The target was a DUF192 domain-containing protein from Heliomicrobium.

Target sequence: MLTPLYQLAIEPHGAAARLLLPVWVDLADSFWRRLRGLLDETVLPPDRGLLLTPCNQIHTVGMGFSIDALYLDGQGVIVDMDEALPPGRLGRRRSGAWSTLELAAGTASRLALQKGHRLRFTPA

Starting minibinder sequence: NSEYSDVLSEDQLELIRTIFRRLFRHRGMPEEEGERIYNKYLKEFAEDLRKHIDLGITDEVYEEHFLKMLINIMREMEERGFNVFV

Co-folded model of the target and the binder:
Amino acid sequence: MLTPLYQLAIEPHGAAARLLLPVWVDLADSFWRRLRGLLDETVLPPDRGLLLTPCNQIHTVGMGFSIDALYLDGQGVIVDMDEALPPGRLGRRRSGAWSTLELAAGTASRLALQKGHRLRFTPA
Amino acid sequence: NSEYSDVLSEDQLELIRTIFRRLFRHRGMPEEEGERIYNKYLKEFAEDLRKHIDLGITDEVYEEHFLKMLINIMREMEERGFNVFV
């Protein structure tokens, strides 16, 4: 089993200390790693995520399950979201996004993540 | 087969082929029709990549042209009545 590189954290308003979330994130920082990940037939576990960087547009072509996609600017702020994005879709380009965090469908709601929240990726 | 070996490894080519075969199957496109569309745009994809061989094909170049290929294939599927944007 692969060890994820990061643990997801949220930074509250006012730049207070980070709050760790029970989600462990792998980094997809190459085109071919991202493309190979699309063919994974295993549903993302509710405690796992994939950070695509750089990435301001995603697709679910080749996937067999829905995901939550959180679009992040260069400061880690959620600028847009696709909740429960079905397989076989090409997402709209988000020019304000620098990276995209893919989570199991329903995770954004479960963790009360919303536009404007600042995410951090803390070394695991 | 080495037709695209200057820009894509065999493993990379099979990965791309699998992605589009899943798209075609998911939307009910007949295999022969899907392969014809795929081969057309794969050729364009490879030609675009070849323009970058001298300076090196970066991940950004692969992604830019792959998304172009994906958009073109999805558009052609839509024009033929295979709704890909529902």

All structures and binding changes described here were predicted by computation, and none was observed experimentally.

## Step 1: F66Y

F66, in the binder's third helix, packed against target F31, L35 and H59. As far as predicted binding went, F66Y was beneficial, and this design became the parent. Tyrosine kept the contacts with F31 and L35 but lost the one with H59. Its ring presumably still suited these nonpolar side chains, although the contacts did not explain the gain.

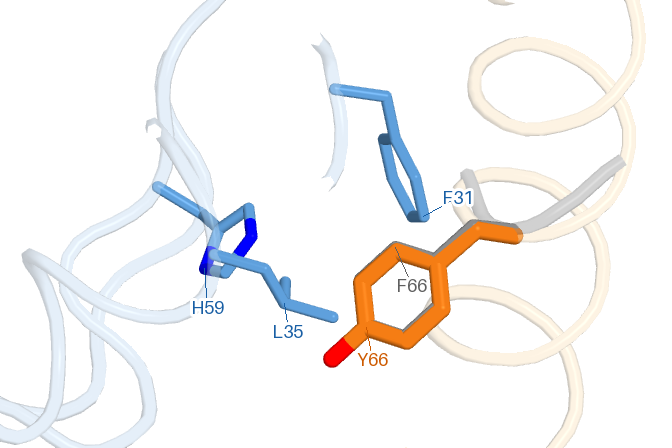
F66Y beside target F31, L35 and H59, with the old side chain in gray, the new one in orange and target residues in blue. Dashes in these pictures mark polar contacts in a single prediction; the text counts only contacts that most of the models share.

## Step 2: E63N

E63, also in helix 3, lay against target F31 and formed a salt bridge with target R34. With E63N, the predicted binding verdict was steady, and the parent was retained. Asparagine still touched F31 but, being uncharged, could not form the salt bridge. That ion pair therefore appeared to contribute little.

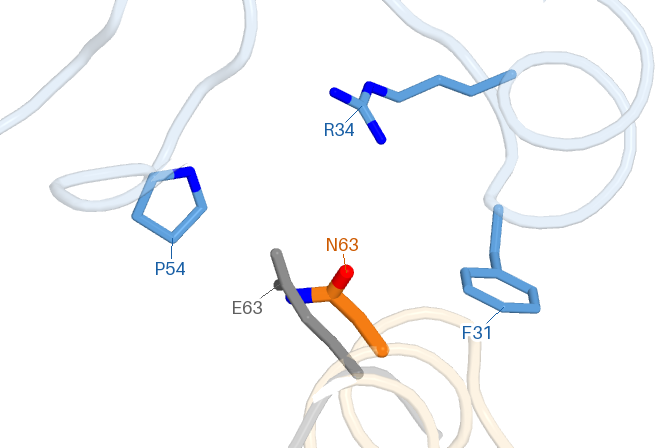
E63N with target F31, R34 and P54.

## Step 3: H26L and I71L

Binder H26, in helix 1, only grazed target P87 and G88, while I71, in helix 3, rested on target L90. With H26L and I71L together, affinity was expected to increase, and both were carried forward. L26 packed against P87, L71 stayed on L90, and binder I19 gained a contact with target G62. Leucine plausibly matched the nonpolar proline ring better than histidine had, but neither substitution was tested alone.

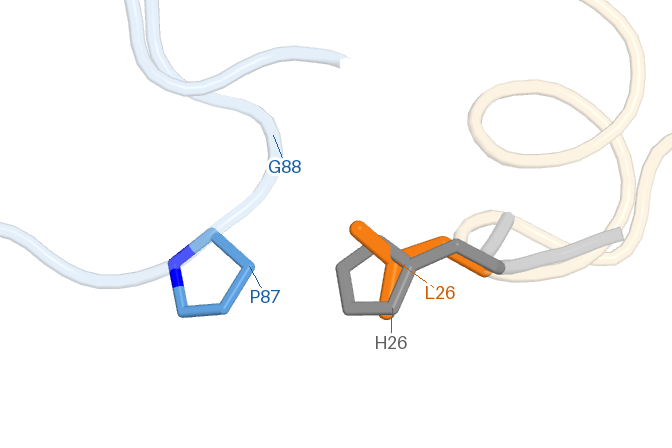
H26L with target P87 and G88.

## Step 4: Q12W and L70I

Q12, in binder helix 1, contacted target W32, and L70, in helix 3, contacted target H59 and V61. For Q12W with L70I, the model expected binding to hold, so neither was adopted. W12 remained on W32, and I70 added target L90 to the existing partners. Binder V86 gained a backbone hydrogen bond to target R89, whereas binder L15 lost contact with W32. The gains and the loss may have offset each other.

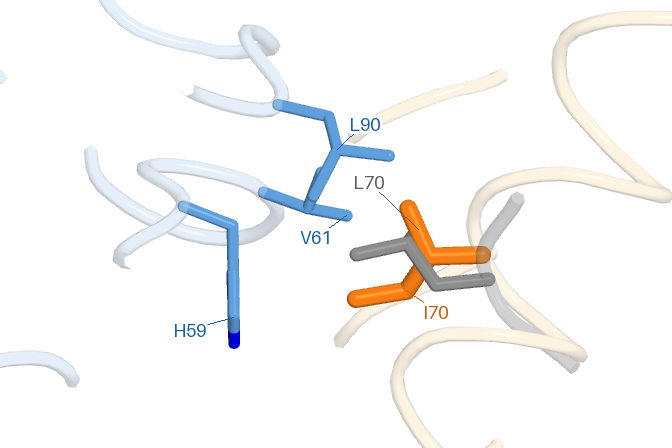
L70I with target H59, V61 and L90.

## Step 5: R27Y

R27, in binder helix 1, hydrogen-bonded to the backbone of target G88 but placed its positive charge near target R89. For R27Y, the predicted binding call was unchanged relative to the parent, which stayed in place. Tyrosine preserved the backbone bond, packed against G88 and hydrogen-bonded to R89. Although this removed a pairing of like charges, the better-looking chemistry brought no clear benefit by itself.

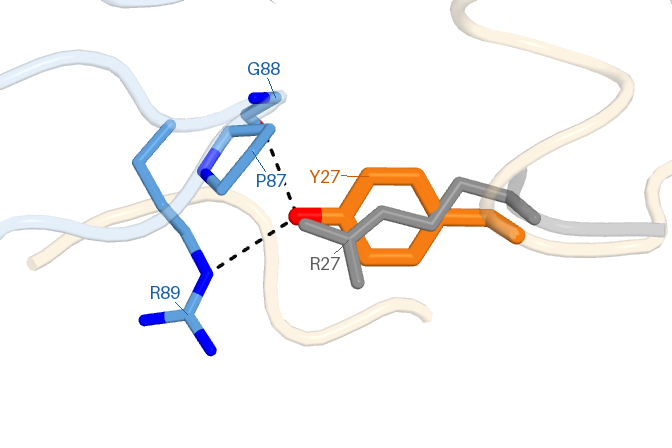
R27Y with target P87, G88 and R89.

## Step 6: E63V and V86D

In the parent, E63 touched target F31 without its earlier salt bridge, and the binder's C-terminal V86 lay against target R89. In terms of modelled binding, E63V with V86D was neutral, and the pair was dropped. V63 made only marginal contact with F31, as did D86 with R89. No salt bridge formed despite the opposite charges, possibly because the chain end was too mobile to hold one.

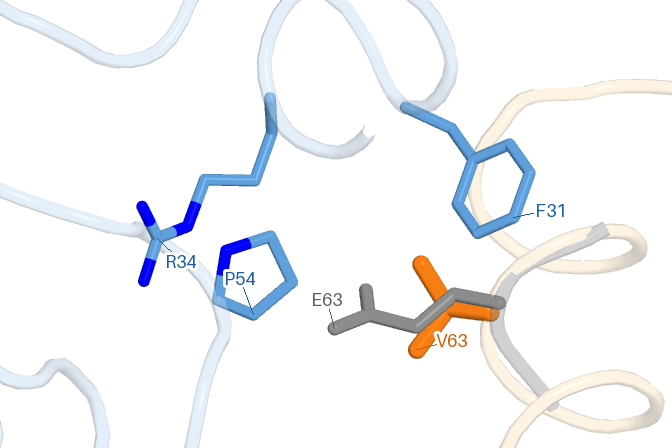
E63V with target F31, R34 and P54.

## Step 7: S5G, R27Y and E63N

S5, in the binder's N-terminal loop, had no stable target contact. R27 bonded to the target G88 backbone near R89, and E63 touched target F31. The computed verdict on S5G, R27Y and E63N together was improved binding, and all three entered the parent.

G5 made no stable contact, N63 stayed on F31, and Y27 again packed on G88 and hydrogen-bonded to its backbone and to R89. Binder I19 lost its contact with target G62. R27Y and E63N had each been neutral alone, so small effects may have added up, or the glycine may have acted indirectly. No single substitution could be credited.

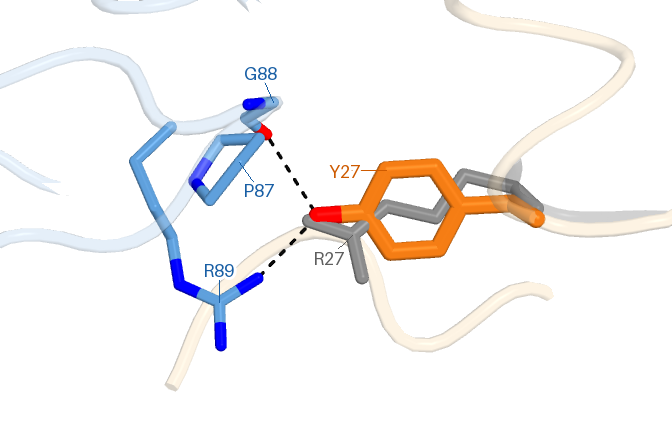
R27Y with target P87, G88 and R89.

## Step 8: Y66H and L70V

In binder helix 3, Y66 covered target F31 and L35, and L70 touched target H59 and V61. With Y66H and L70V, predicted affinity stayed put, and the parent was kept. H66 retained both partners and also packed against and hydrogen-bonded to H59. V70 kept H59 but exchanged V61 for target L90. Elsewhere, binder F20 reached V61, L23 reached target G88, and E64 formed a salt bridge with target R93. A smaller, more polar ring thus seemed acceptable at position 66, at least amid this repacking.

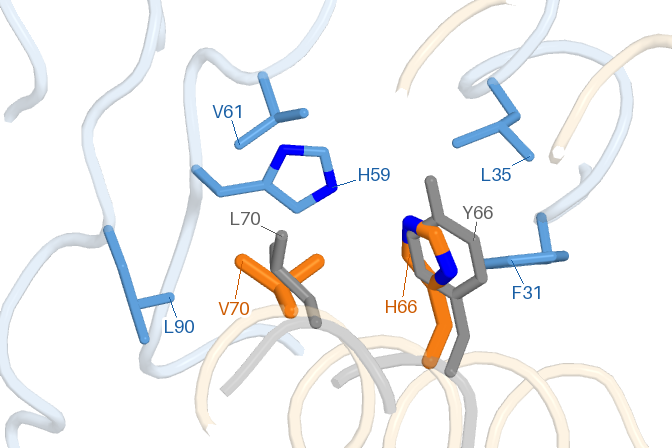
Y66H and L70V with target F31, L35, H59, V61 and L90.

## Step 9: D11E

D11, in binder helix 1, made no lasting contact with the target. The model expected binding to hold after D11E, and the substitution was not kept. The longer glutamate reached target R36 and formed a salt bridge. Exposed ion pairs often yield little because water already solvates both charges well, which may have been the case here.

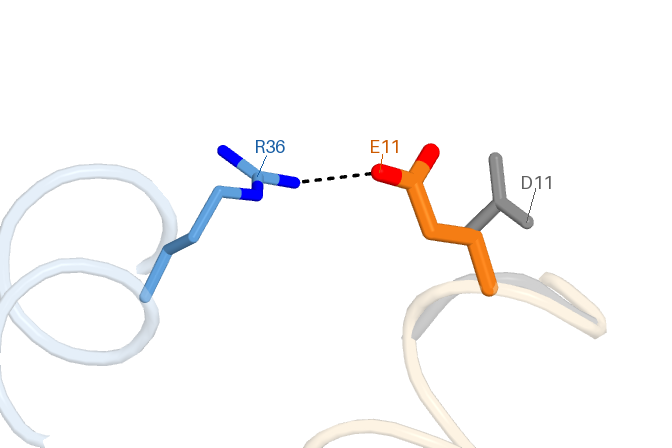
D11E with target R36.

## Step 10: Y66D

Binder Y66 packed on F31 and L35 in a helical stretch of the target. For Y66D, the predicted call was greatly weakened binding relative to the parent, and it was rejected. Aspartate touched only F31, and binder N63 lost its own contact with that residue. A short, charged side chain probably left the nonpolar patch poorly covered and was costly to bury, unlike the rings of phenylalanine, tyrosine and histidine.

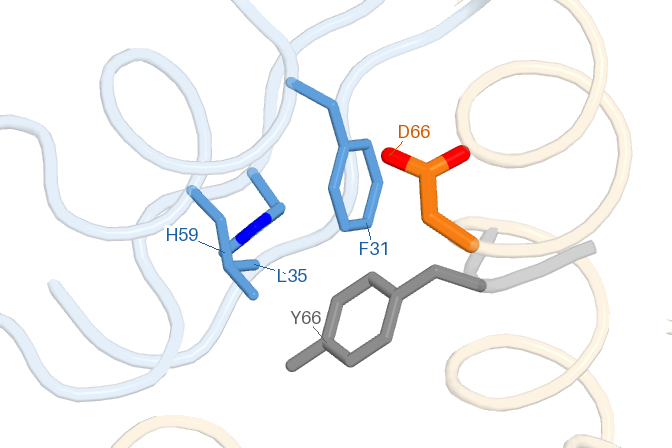
Y66D with target F31, L35 and H59.

## Step 11: E10D

E10, early in binder helix 1, had no stable partner on the target. As far as computed binding was concerned, E10D was neutral, and the parent stood. Aspartate made no stable contact either, consistent with little effect from shortening a side chain outside the interface while keeping its charge.

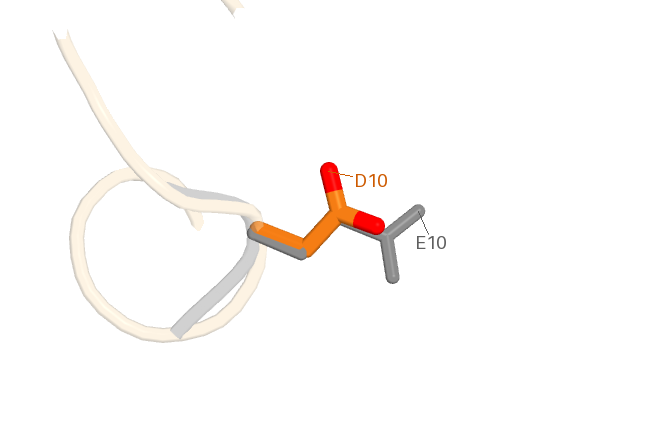
E10D, with no target residue close enough to be drawn.

## Step 12: D11E, I37L and E44I

Binder D11, in helix 1, and I37 and E44, in helix 2, all lacked steady target contacts. The predicted verdict for D11E, I37L and E44I was steady binding, and none was carried forward. E11 again paired with target R36, while L37 and I44 stayed out of the interface. As in step 9, the added salt bridge appeared to be worth little.

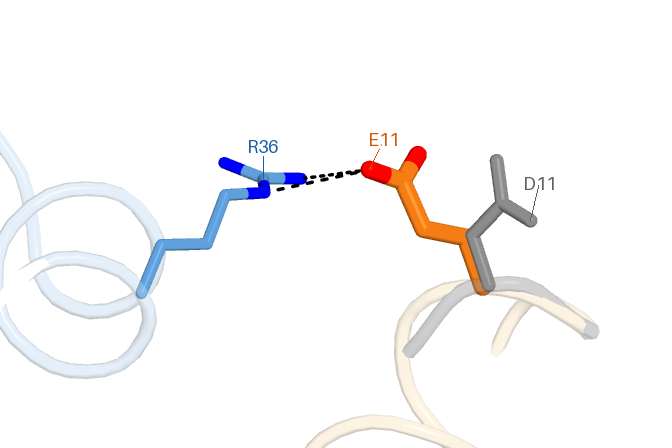
D11E with target R36.

## Step 13: Y62I and N63F

In binder helix 3, Y62 packed against target F31 and W32, and N63 against F31. With Y62I and N63F, affinity was predicted to stay level, leaving the parent unchanged. I62 kept both aromatic partners, and F63 touched target C55 as well as F31. Binder E60 gained contact with target P54, and E64 formed a salt bridge with target R93. Position 62 apparently did not require a ring, although the new phenylalanine could have compensated for its loss.

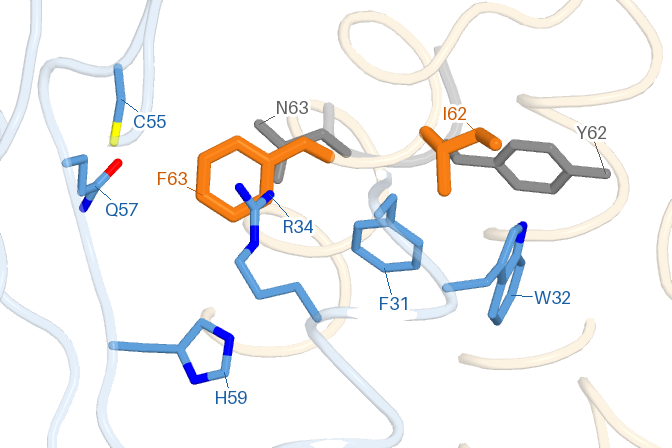
Y62I and N63F with target F31, W32, R34, C55, Q57 and H59.

## Step 14: Q12M, I19L and D59E

In binder helix 1, Q12 touched target W32, and I19 touched target L35, L39 and V61. D59, in helix 3, packed on target S30 and F31 and hydrogen-bonded to the F31 backbone. For Q12M, I19L and D59E together, the model expected binding to fall, and the set was discarded.

M12 and E59 reproduced the old contacts, while L19 lost V61 and gained target L38 and G62. Binder L23 reached target G88, M74 reached V61, and N83 made a backbone hydrogen bond to target R89. Leucine's different branching may have fitted less well, but the contacts did not explain the decline or identify its source.

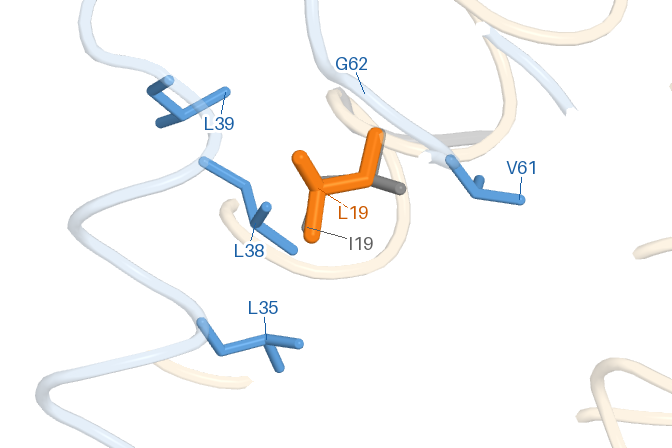
I19L with target L35, L38, L39, V61 and G62.

## Step 15: Q12L and Y27Q

Binder Q12 lay on target W32, while Y27 packed on target G88 and hydrogen-bonded to its backbone and to R89. For Q12L with Y27Q, the computed call was much weaker binding than the parent's, and neither was retained.

L12 still touched W32, but Q27 lost the hydrogen bonds and scarcely reached G88 or R89. Binder L8 and L15 came away from W32, and D59 lost its bond to the target F31 backbone. Binder L23, M74 and N83 gained the same contacts as in step 14. Glutamine may have been too short to reach G88 as arginine and tyrosine had, though the losses around W32 meant that Q12L could also have been responsible.

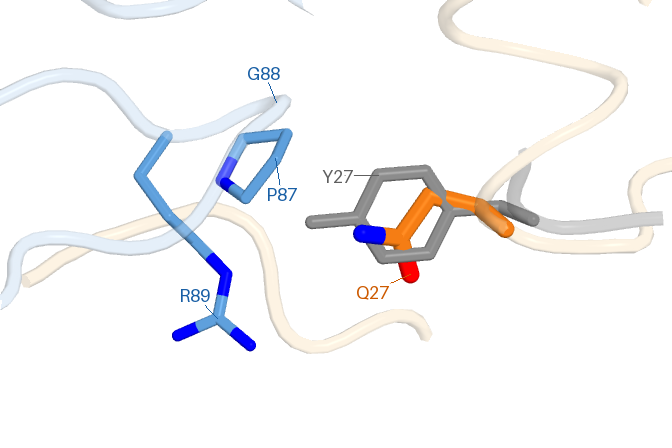
Y27Q with target P87, G88 and R89.

## Step 16: D48L, Y66F and N83D

Binder D48, in helix 2, and N83, in the C-terminal loop, had no stable target contacts, whereas Y66 packed on target F31 and L35. For predicted binding, D48L, Y66F and N83D were jointly neutral, and the parent was retained. L48 and D83 remained without partners, and F66 regained target H59. Despite step 1, the tyrosine hydroxyl seemed dispensable in this setting, suggesting that the ring mattered more.

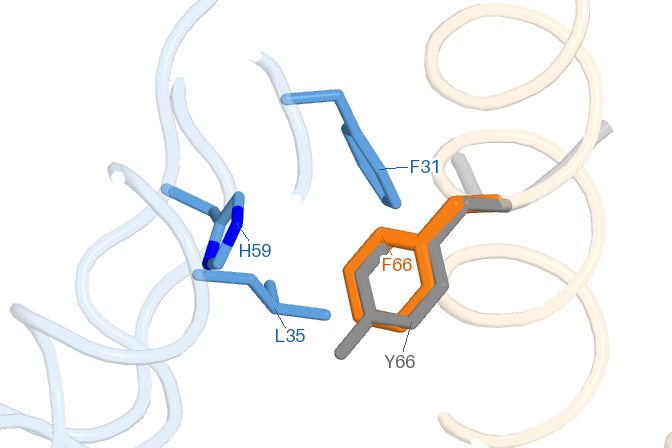
Y66F with target F31, L35 and H59.

## Step 17: R22I

R22, in binder helix 1, packed against target L39 and G62 and hydrogen-bonded to the G62 backbone. The modelled verdict for R22I was steady binding, and it was not adopted. Isoleucine lost the hydrogen bond and only brushed both residues, which suggested that the arginine's contacts contributed little overall.

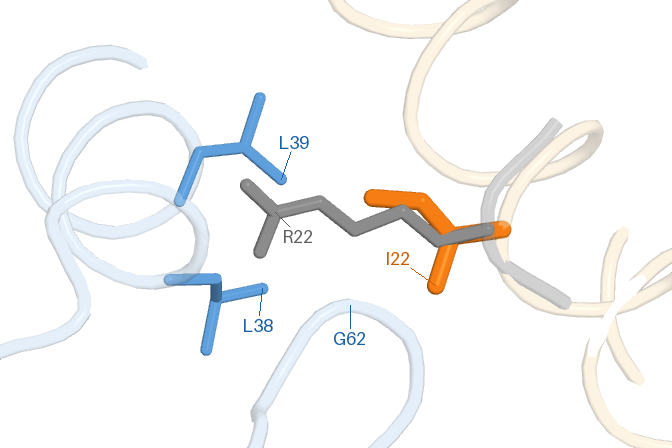
R22I with target L38, L39 and G62.

## Final design and target preferences

The best design was the parent established in step 7, carrying S5G, H26L, R27Y, E63N, F66Y and I71L. It was predicted to bind far better than the starting design, and its interface was modelled with confidence.

Final sequence: NSEYGDVLSEDQLELIRTIFRRLFRLYGMPEEEGERIYNKYLKEFAEDLRKHIDLGITDEVYNEHYLKMLLNIMREMEERGFNVFV

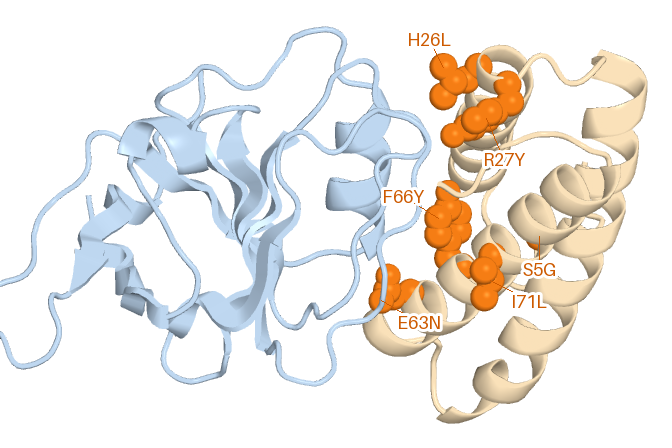
The final complex, with the target in pale blue, the binder in pale orange and side chains that differ from the start as orange spheres.

The predictions favored largely nonpolar coverage of target F31, W32, L35, L39 and V61 by binder helices 1 and 3. Binder L8, Q12, L15, I16 and Y62 surrounded W32, T18 lay on L39, and I19, L23 and L70 met V61, while D59 bonded to the F31 backbone. At binder position 66, the predictions favored a ring against target F31 and L35, with tyrosine the best supported.

Along the target loop from P87 to L90, the favored design placed nonpolar side chains at binder positions 26, 71 and 74. At position 27 it had a side chain long enough to hydrogen-bond to the G88 backbone, which both tyrosine and arginine did.

Binder positions 22 and 63 were tolerant, and salt bridges to target R34 or R36 offered no clear predicted advantage. The predictions argued most directly against aspartate at binder position 66. They also disfavored Q12L with Y27Q and, less strongly, the combination of Q12M, I19L and D59E.